# Reshaping a nanobody against a MaoC-like protein

The starting design is a 121-residue nanobody with no settled place on its target, a MaoC-like domain-containing protein from Hyphomicrobiales. Modelling cannot dock it with any confidence. All the structures and changes in binding described here come from computation, not experiment.

Target sequence: MSGAQTDLPVWVFDDFSPGQPLGNFAITLDDAHLDNWTAIYGERKSNESVPAGMLVAAMMEAYLNAAQPRPPGNIHASQKLVFGRSVKAGDKLEAQVSCLSKERRKERGWVTFGVVLSVEGQDVLNGEIRTIWAR

Starting nanobody: QVQLVESGGGLVQAGGSLRLSCAASGYTLDTQVAGWFRQAPGKEREGVAAMHIDFDRFLYADSVKGRFTISRDKGKNTVYLQMDSLKPEDTATYYCAAIVFEDYYEIEYQWGQGTQVTVSS

The two are predicted to dock like this:
């Protein structure tokens, strides 16, 4: 029995188009998020920038939410990250997710997604996430 | 804890329309995807329609494209399924669902109790 009949309809390789916007949404990294991070990864000083790891986590959250529903079995193959301006607690990040490219090679569906995190229109993180899409 | 309650099912003649509603109670703040499944007697449950709550993106099973429309009430915890041009093969129990967990291996859903739709010829 195919898994497609037992799940909600999902994004498949053929649904993506290079250049396609996949969504925008706002993320606020408040003091509670920073406290949780510090409890796991160690102390940070008050009034300092949001750690780069938290920005990467926000990027991943944006990517995972924008390409939903998705089939199980997708592979995150690689990523490229370019950091820009710093972010303080309480800043409102805006995430813009798009399909940058896709290519079928050796029967694998490669899809590259772009995620731009910004604050007030200024780039915070430009990420490229290269995946093998399961269907 | 999220609870989903479907309503709007009933008996309708072929070619008719119904609108199903799914009211969420409790907390749905972590879910980004809602949808509808259906299950006819003796058959496996199948996904019918899905939407991402925040991006107005909609996916449909091929068997219902052009006939069914999923939507939500902005600012409320309510998801709808408008079913037009109903056929006897649409007869099933319809379930609202929300994704509450997903990873590489699986998707886990929160389910409602279901509402019966019966389409007579």
């Amino acid at each position: 029995m195919s898994g497609a009949q037992t799940d909600l309809p999902v994004w498949v390789f053929d649904d993506f188009s290079p250049g396609q916007p996949l969504g925008n949404f706002a993320i606020t990294l408040d003091d509670a998020h920073l406290d949780n991070w510090t409890a796991i990864y160690g102390e940070r000083k008050s009034n300092e920038s949001v750690p780069a790891g938290m920005l990467v986590a926000a990027m991943m959250e944006a990517y995972l939410n924008a390409a939903q529903p998705r089939p199980p079995g997708n592979i995150h193959a690689s990523q490229k990250l370019v950091f820009g301006r710093s972010v303080k607690a309480g800043d409102k990040l805006e995430a813009q997710v798009s399909c940058l490219s896709k290519e079928r090679r050796k029967e694998r569906g490669w899809v590259t997604f772009g995620v731009v995190l910004s604050v007030e229109g200024q780039d915070v993180l430009n990420g490229e996430i290269r995946t093998i899409w399961a269907r | 804890q999220v609870q989903l309650v479907e309503s709007g099912g009933g008996l309708v003649q072929a070619g008719g329309s119904l609108r199903l509603s799914c009211a969420a109670s409790g907390y749905t703040l972590d879910t980004q995807v809602a949808g509808w499944f259906r299950q006819a007697p003796g058959k496996e449950r199948e996904g019918v329609a899905a939407m991402h709550i925040d991006f107005d993106r909609f996916l449909y099973a091929d068997s219902v494209k052009g006939r069914f429309t999923i939507s939500r009430d902005k600012g409320k915890n309510t998801v709808y399924l408008q079913m037009d041009s109903l056929k006897p093969e649409d007869t099933a129990t319809y379930y609202c669902a929300a994704i509450v967990f997903e990873d590489y291996y699986e998707i886990e859903y929160q389910w409602g109790q279901g509402t019966q739709v019966t389409v007579s010829s």

Residues are numbered sequentially along each chain, without an antibody numbering scheme. Mutations are always in the nanobody, and each variant is built on and compared with the incumbent, the best design up to that point.

## 1. Gly35Lys

With Gly35Lys in CDR1, the nanobody is expected to be a weaker binder. Neither version docks convincingly, so contacts cannot explain the result. A long, charged side chain may be hard to fit where glycine had none. The starting design stays.

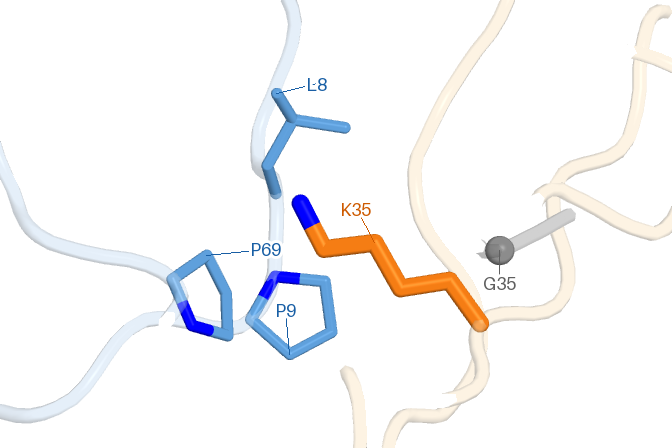
Gly35Lys near the target's Leu8, Pro9 and Pro69, with the old side chain in gray, the new one in orange and target residues in blue. Throughout, dashed lines are the polar contacts of just the one model drawn; the text goes by what most predictions agree on, which may be fewer bonds.

## 2. Ala50Met

Ala50Met, in CDR2, makes the nanobody less likely to bind, by the model. Methionine is longer and more flexible than alanine, and its extra hydrophobic surface pays off only where there is room for it. The placement is still too uncertain to tell whether crowding is the problem. The mutation is dropped.

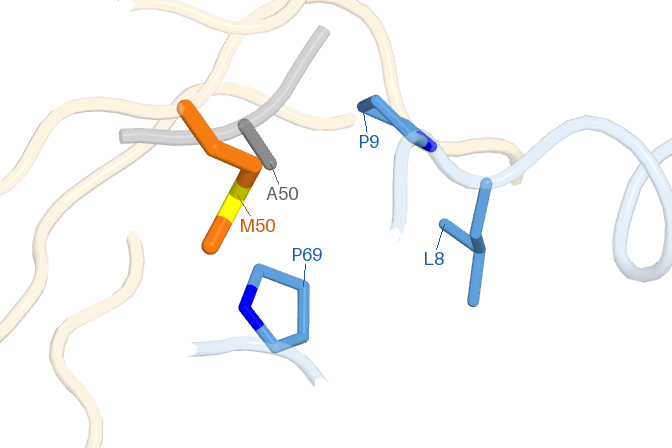
Ala50Met with the target's Leu8, Pro9 and Pro69.

## 3. Ala34Asp/Ala50Ile

The Ala34Asp/Ala50Ile variant is expected to bind more weakly than the start. It puts a negative charge in CDR1 and a branched hydrophobe in CDR2, and the complex remains ill-defined. Either mutation could be responsible, and both alanines stay.

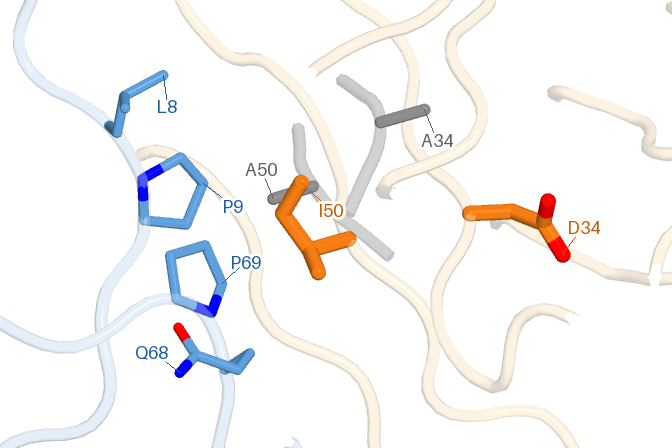
Ala34Asp/Ala50Ile beside the target's Leu8, Pro9, Gln68 and Pro69.

## 4. Arg57Ile/Ile107Phe

Pairing Arg57Ile in CDR2 with Ile107Phe in CDR3 gives a design that is less likely to bind, by the model. One mutation removes a positive charge and the other adds an aromatic ring. With no reliable arrangement before or after, neither can be judged separately, and neither is kept.

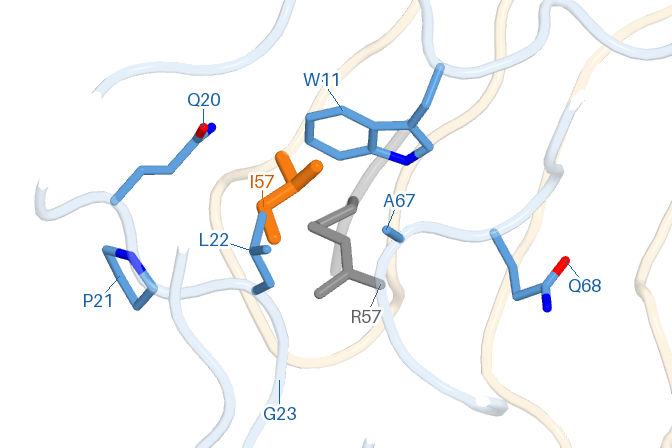
Arg57Ile with the target's Trp11, Gln20 to Gly23, Ala67 and Gln68.

## 5. Ile107Trp

Ile107Trp, in CDR3, is expected to make a stronger binder. The nanobody now settles into a defined position, with Trp107 lying against Gly3, Ala4 and Thr6 in the target's N-terminal loop. Small residues like these leave the backbone exposed, and a broad, flat indole can plausibly cover it better than isoleucine can. This variant becomes the incumbent.

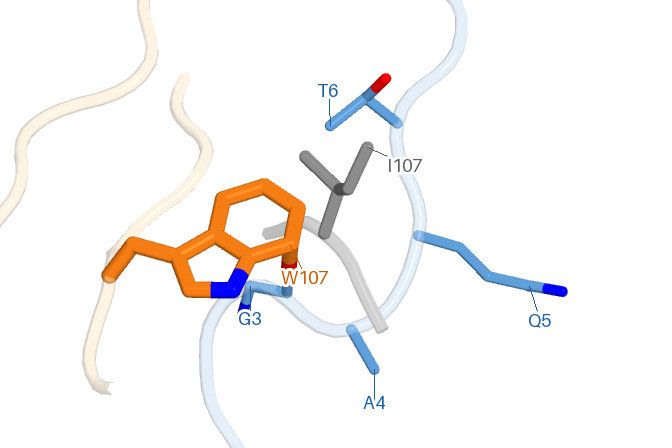
Ile107Trp beside the target's Gly3, Ala4, Gln5 and Thr6, with the old binder laid onto the new pose.

## 6. Ala34Trp

Ala34Trp leaves the nanobody less likely to bind, by the model. In the incumbent, this CDR1 alanine only grazes the target's Leu8. With tryptophan there, the defined placement disappears, perhaps because so large a ring disturbs the nanobody's own packing. Ala34 is retained.

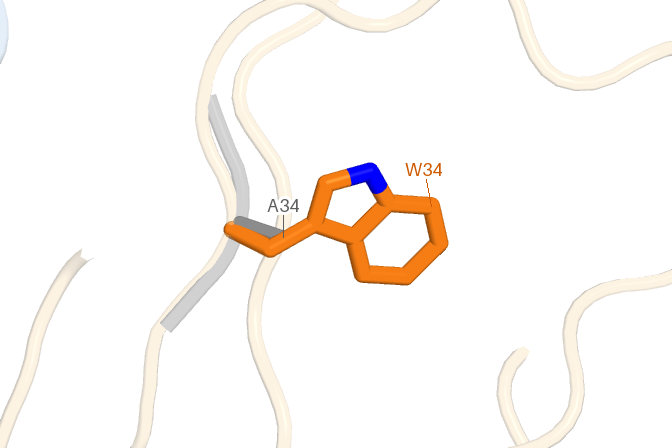
Ala34Trp, with no target residue close enough to be drawn.

## 7. Ala50Leu/Phe55Ile

Ala50Leu/Phe55Ile, both in CDR2, is expected to be a much weaker binder. The incumbent's Ala50 nestles against the target's Leu8 and Pro69, while its Phe55 lies along the target strand at Gly23, Asn24 and Phe25. The variant no longer docks reliably. Crowding at position 50, loss of the flat ring at 55, or both could account for that. The pair is discarded.

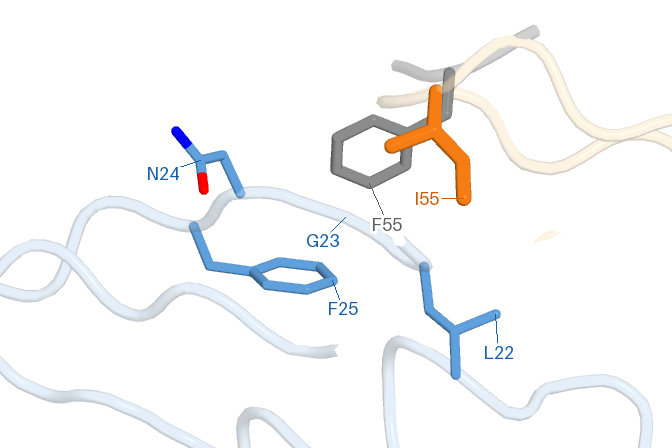
Phe55Ile beside the target's Leu22, Gly23, Asn24 and Phe25, with the variant laid onto the earlier design's pose.

## 8. Asp54Gln/Arg57Tyr

Asp54Gln/Arg57Tyr, again in CDR2, is more likely to bind, by the model. Asp54 had no consistent partner, and Gln54 just brushes the target's Phe25. Arg57 rested on the target's Trp11 and hydrogen-bonded to the Leu22 backbone, whereas Tyr57 packs against both residues. The nanobody's His52 also loses a hydrogen bond to the target's Asn65.

An aromatic ring may suit this hydrophobic patch well enough to offset the lost bonds, though the glutamine could contribute too. Both mutations join the incumbent.

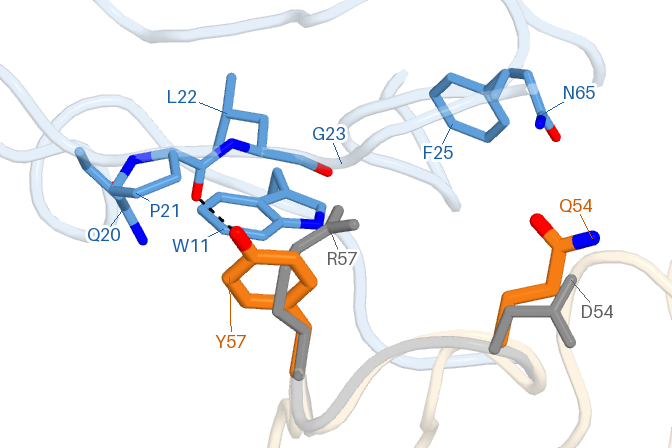
Asp54Gln/Arg57Tyr with the target's Trp11, Gln20 to Gly23, Phe25 and Asn65.

## 9. His52Lys/Phe101Tyr

Adding His52Lys in CDR2 and Phe101Tyr in CDR3 is expected to give a stronger binder. His52 made only glancing contact with the target's Asn65. Lys52 runs along the target's Trp11 and hydrogen-bonds to the backbone at Leu22 and Ala66, a natural job for a long carbon chain tipped with an amine. Phe101 skimmed the target's Glu61 and Leu64, while Tyr101 sits against its Phe25 and Asn65.

Nearby, the nanobody's Gln54 gains a hydrogen bond to the target's Asn24 backbone, and Phe55 trades the target's Asn24 and Phe25 for Pro21. The credit cannot be divided between the mutations, and both are carried forward.

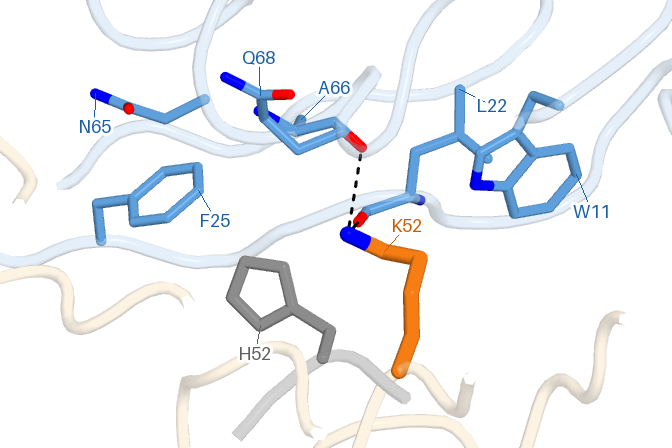
His52Lys among the target's Trp11, Leu22, Phe25, Asn65, Ala66 and Gln68.

## 10. Phe55Ile

On its own, Phe55Ile makes the nanobody far less likely to bind, by the model. Phe55 spans the target's Pro21, Leu22 and Gly23, but isoleucine reaches only Leu22. The nanobody's Tyr57 also switches its hydrogen bond from the target's Pro21 backbone to that of Asp15. Hydrophobicity alone seems insufficient here: a flat ring can cover the strand in a way that a short, branched chain cannot. Phe55 stays.

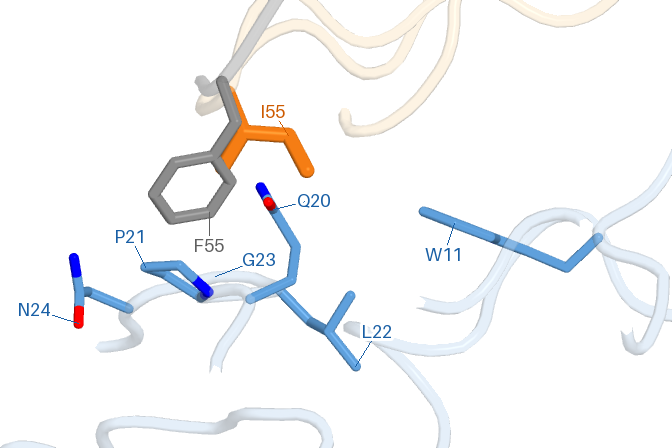
Phe55Ile beside the target's Trp11 and Gln20 to Asn24.

## 11. Thr31Asn/Lys52Ile

Thr31Asn/Lys52Ile is expected to be a far weaker binder. Thr31, in CDR1, has no stable hold on the target, whereas Lys52 ties together its Trp11, Leu22 and Ala66. After the mutations, no trustworthy complex emerges. Isoleucine lacks both lysine's reach and its hydrogen-bonding tip, which makes it the likelier cause, though it is not tested alone. The incumbent is unchanged.

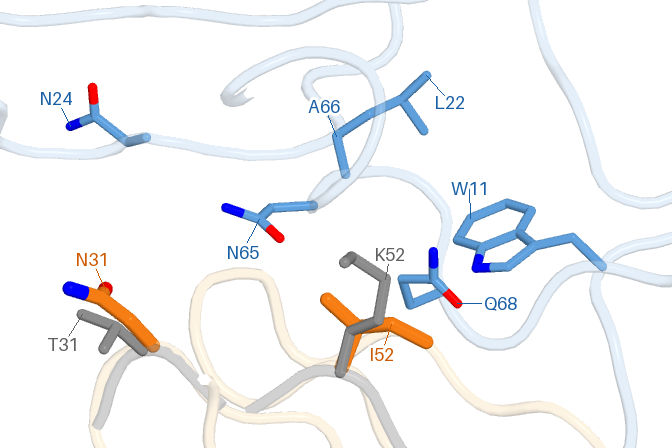
Thr31Asn/Lys52Ile with the target's Trp11, Leu22, Asn24, Asn65, Ala66 and Gln68.

## 12. Phe55Ile/Tyr105Phe

The model rates Phe55Ile/Tyr105Phe as less likely to bind. Ile55 again touches only the target's Leu22. In CDR3, Tyr105 lay against the target's helical Ala57 and Glu61, and Phe105 extends this to Met1, Met60 and Leu64. New hydrogen bonds link the nanobody's Lys52 to the target's Asn65 backbone and Tyr101 to Glu61.

The setback is smaller than with Phe55Ile alone, so the added contacts may partly compensate. Neither mutation is adopted.

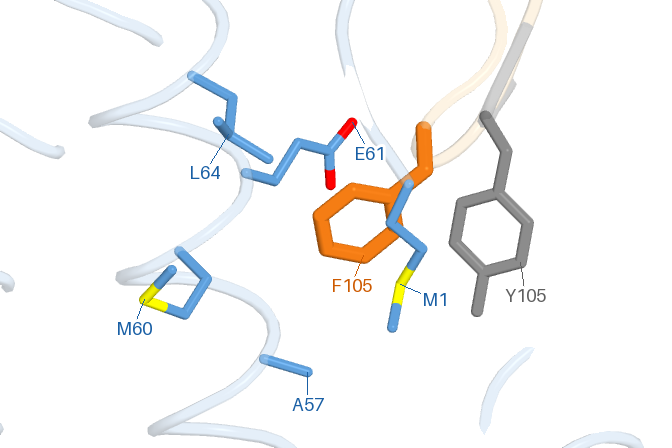
Tyr105Phe with the target's Met1, Ala57, Met60, Glu61 and Leu64, the old binder laid onto the new pose.

## 13. Thr31Asn/Phe55Ile

Combining Thr31Asn with Phe55Ile is expected to produce a much weaker binder. Asn31 comes just within reach of the target's Phe25, while Ile55 once more gives up Pro21 and Gly23. The nanobody's Tyr57 loses its bond to the target's Pro21 backbone, and Trp107 slips off Ser2 and Thr6. This resembles Phe55Ile alone, suggesting that the asparagine does little to replace the missing ring. The pair is rejected.

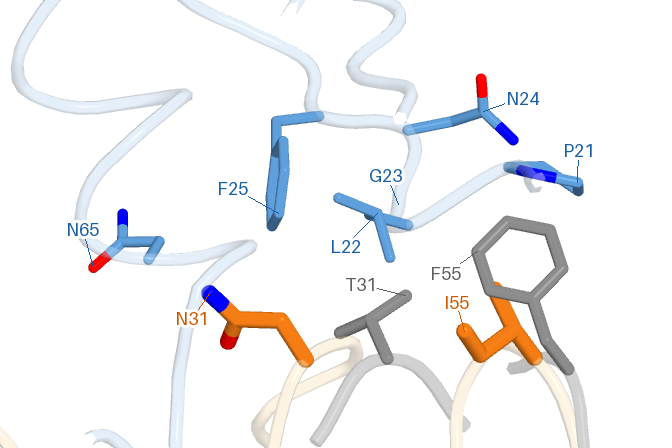
Thr31Asn/Phe55Ile alongside the target's Pro21 to Phe25 and Asn65.

## 14. Thr31Asn/Ala34Met

Thr31Asn/Ala34Met, both in CDR1, is less likely to bind, by the model. Unlike threonine, Asn31 rests on the target's Asn24 and hydrogen-bonds to its backbone. Position 34 has no lasting target contact as either alanine or methionine. Meanwhile, the nanobody's framework Arg45 loses its salt bridge with the target's Asp7.

That loss may outweigh the new bond, perhaps as an indirect effect of extra bulk at position 34. The incumbent stands.

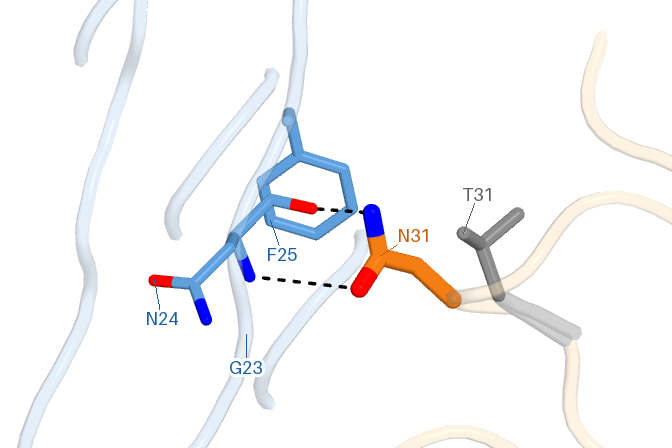
Thr31Asn next to the target's Gly23, Asn24 and Phe25.

## 15. Gln54Thr

With Gln54Thr in CDR2, a weaker binder is expected. Gln54 leans on the target's Asn24 and hydrogen-bonds to its backbone, and threonine, probably too short, does neither. The nanobody's Lys52 also loses the target's Trp11 and Ala66 while bonding to Asn65, and Phe55 leaves the target's Pro21. Glutamine's reach appears to help position the whole loop, and it is kept.

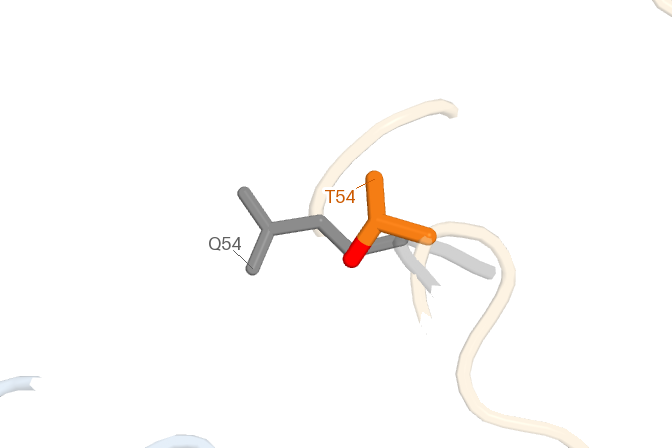
Gln54Thr with the old binder laid onto the new pose and no target residue close enough to be drawn.

## 16. Thr31Asn/Tyr105Phe

Thr31Asn/Tyr105Phe is about as likely to bind as the incumbent, by the model. Asn31 lightly touches the target's Asn24 and Phe25. Phe105 keeps contact with the target's Glu61 and exchanges Ala57 for His33. The tyrosine hydroxyl therefore looks dispensable, although opposing effects of the mutations could cancel. With no clear gain, neither is carried forward.

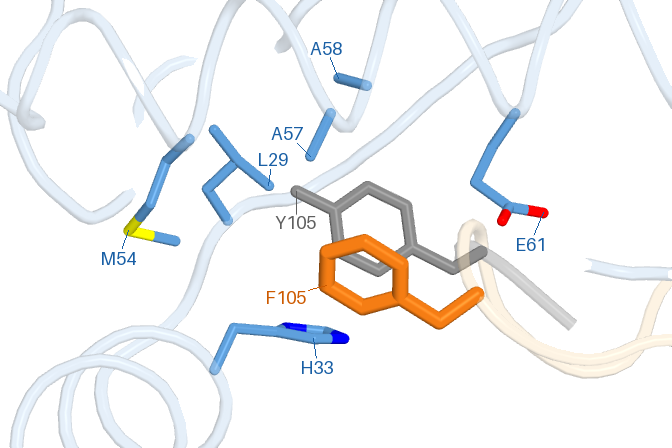
Tyr105Phe with the target's Leu29, His33, Met54, Ala57, Ala58 and Glu61.

## 17. Lys52Met/Ile99Ser

Lys52Met/Ile99Ser is expected to bind much more weakly. Met52 touches the target's Gln68 but gives up Trp11 and the backbone bonds at Leu22 and Ala66. In CDR3, Ile99 was seated against the target's Thr6 and Gln68, and the small, polar serine finds no stable partner. The nanobody shifts on the target.

Methionine is nearly as long as lysine but has no amine, so the result fits a need for a hydrogen-bond donor at 52. Lost packing at 99 could matter as much. Both mutations are dropped.

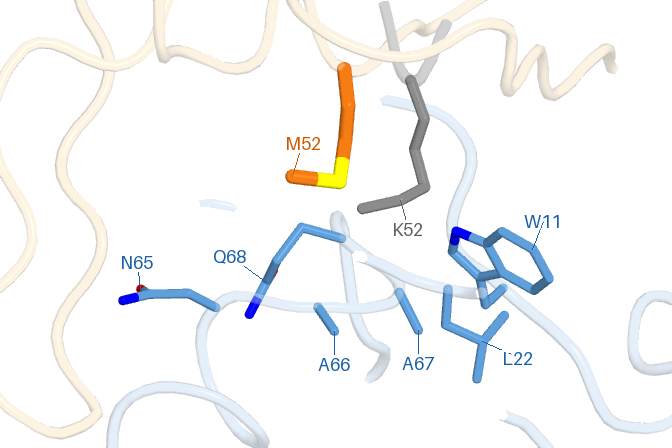
Lys52Met among the target's Trp11, Leu22 and Asn65 to Gln68.

## 18. Ile99Leu/Tyr105Phe

Ile99Leu/Tyr105Phe, both in CDR3, is expected to bind about as well as the incumbent. Leu99 keeps the target's Gln68 but loses Thr6, and Phe105 leaves the target's Ala57 to lie on Met60, Glu61 and Leu64. The nanobody shifts, and its framework Arg45 and Gly47 release the target's Asp7. Gains along the helix may roughly balance the losses at the N-terminal loop. The incumbent remains.

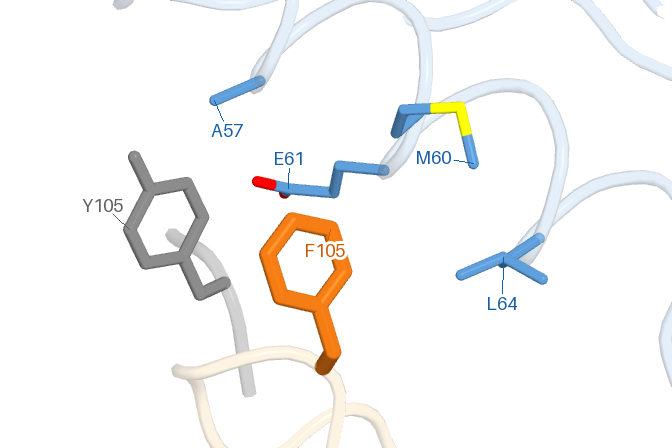
Tyr105Phe against the target's Ala57, Met60, Glu61 and Leu64, with the old binder laid onto the new pose.

## The final design

The best design is variant 9, carrying His52Lys/Asp54Gln/Arg57Tyr/Phe101Tyr/Ile107Trp. It is expected to be a far stronger binder than the start, though confidence in its modelled interface is only moderate.

Final nanobody: QVQLVESGGGLVQAGGSLRLSCAASGYTLDTQVAGWFRQAPGKEREGVAAMKIQFDYFLYADSVKGRFTISRDKGKNTVYLQMDSLKPEDTATYYCAAIVYEDYYEWEYQWGQGTQVTVSS

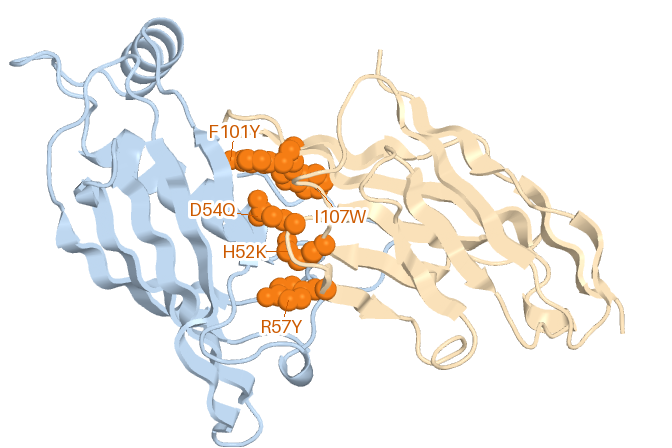
The whole final complex, with the target in pale blue, the nanobody in pale orange and side chains that differ from the start as orange spheres.

## What this target wants from a binder

At the target's N-terminal loop, the predictions favor a broad aromatic residue. The nanobody's Trp107 covers Ser2 to Ala4 and Thr6 there, and also reaches Asn65 and Gln68. The target's Asp7 is held by a salt bridge from Arg45 and hydrogen bonds from Tyr109 and the Gly47 backbone, positions that were never mutated.

Around the target's Trp11 and Pro21 to Asn24, the predictions favor CDR2 rings combined with long hydrogen-bond donors. Phe55 and Gln54 are each supported by a single-mutation comparison, while the evidence for Lys52 and Tyr57 comes from pairs. Along the target's helices, the nanobody presents Tyr101, Tyr104 and Tyr105. Phenylalanine appears acceptable at 105, as does leucine in place of Ile99.

The modelled results argue against replacing the ring at 55 with isoleucine, shortening Gln54 or removing the amine at 52. They also favor keeping nanobody positions 34, 35 and 50 small, since every variant that enlarged one of them is predicted to bind more weakly.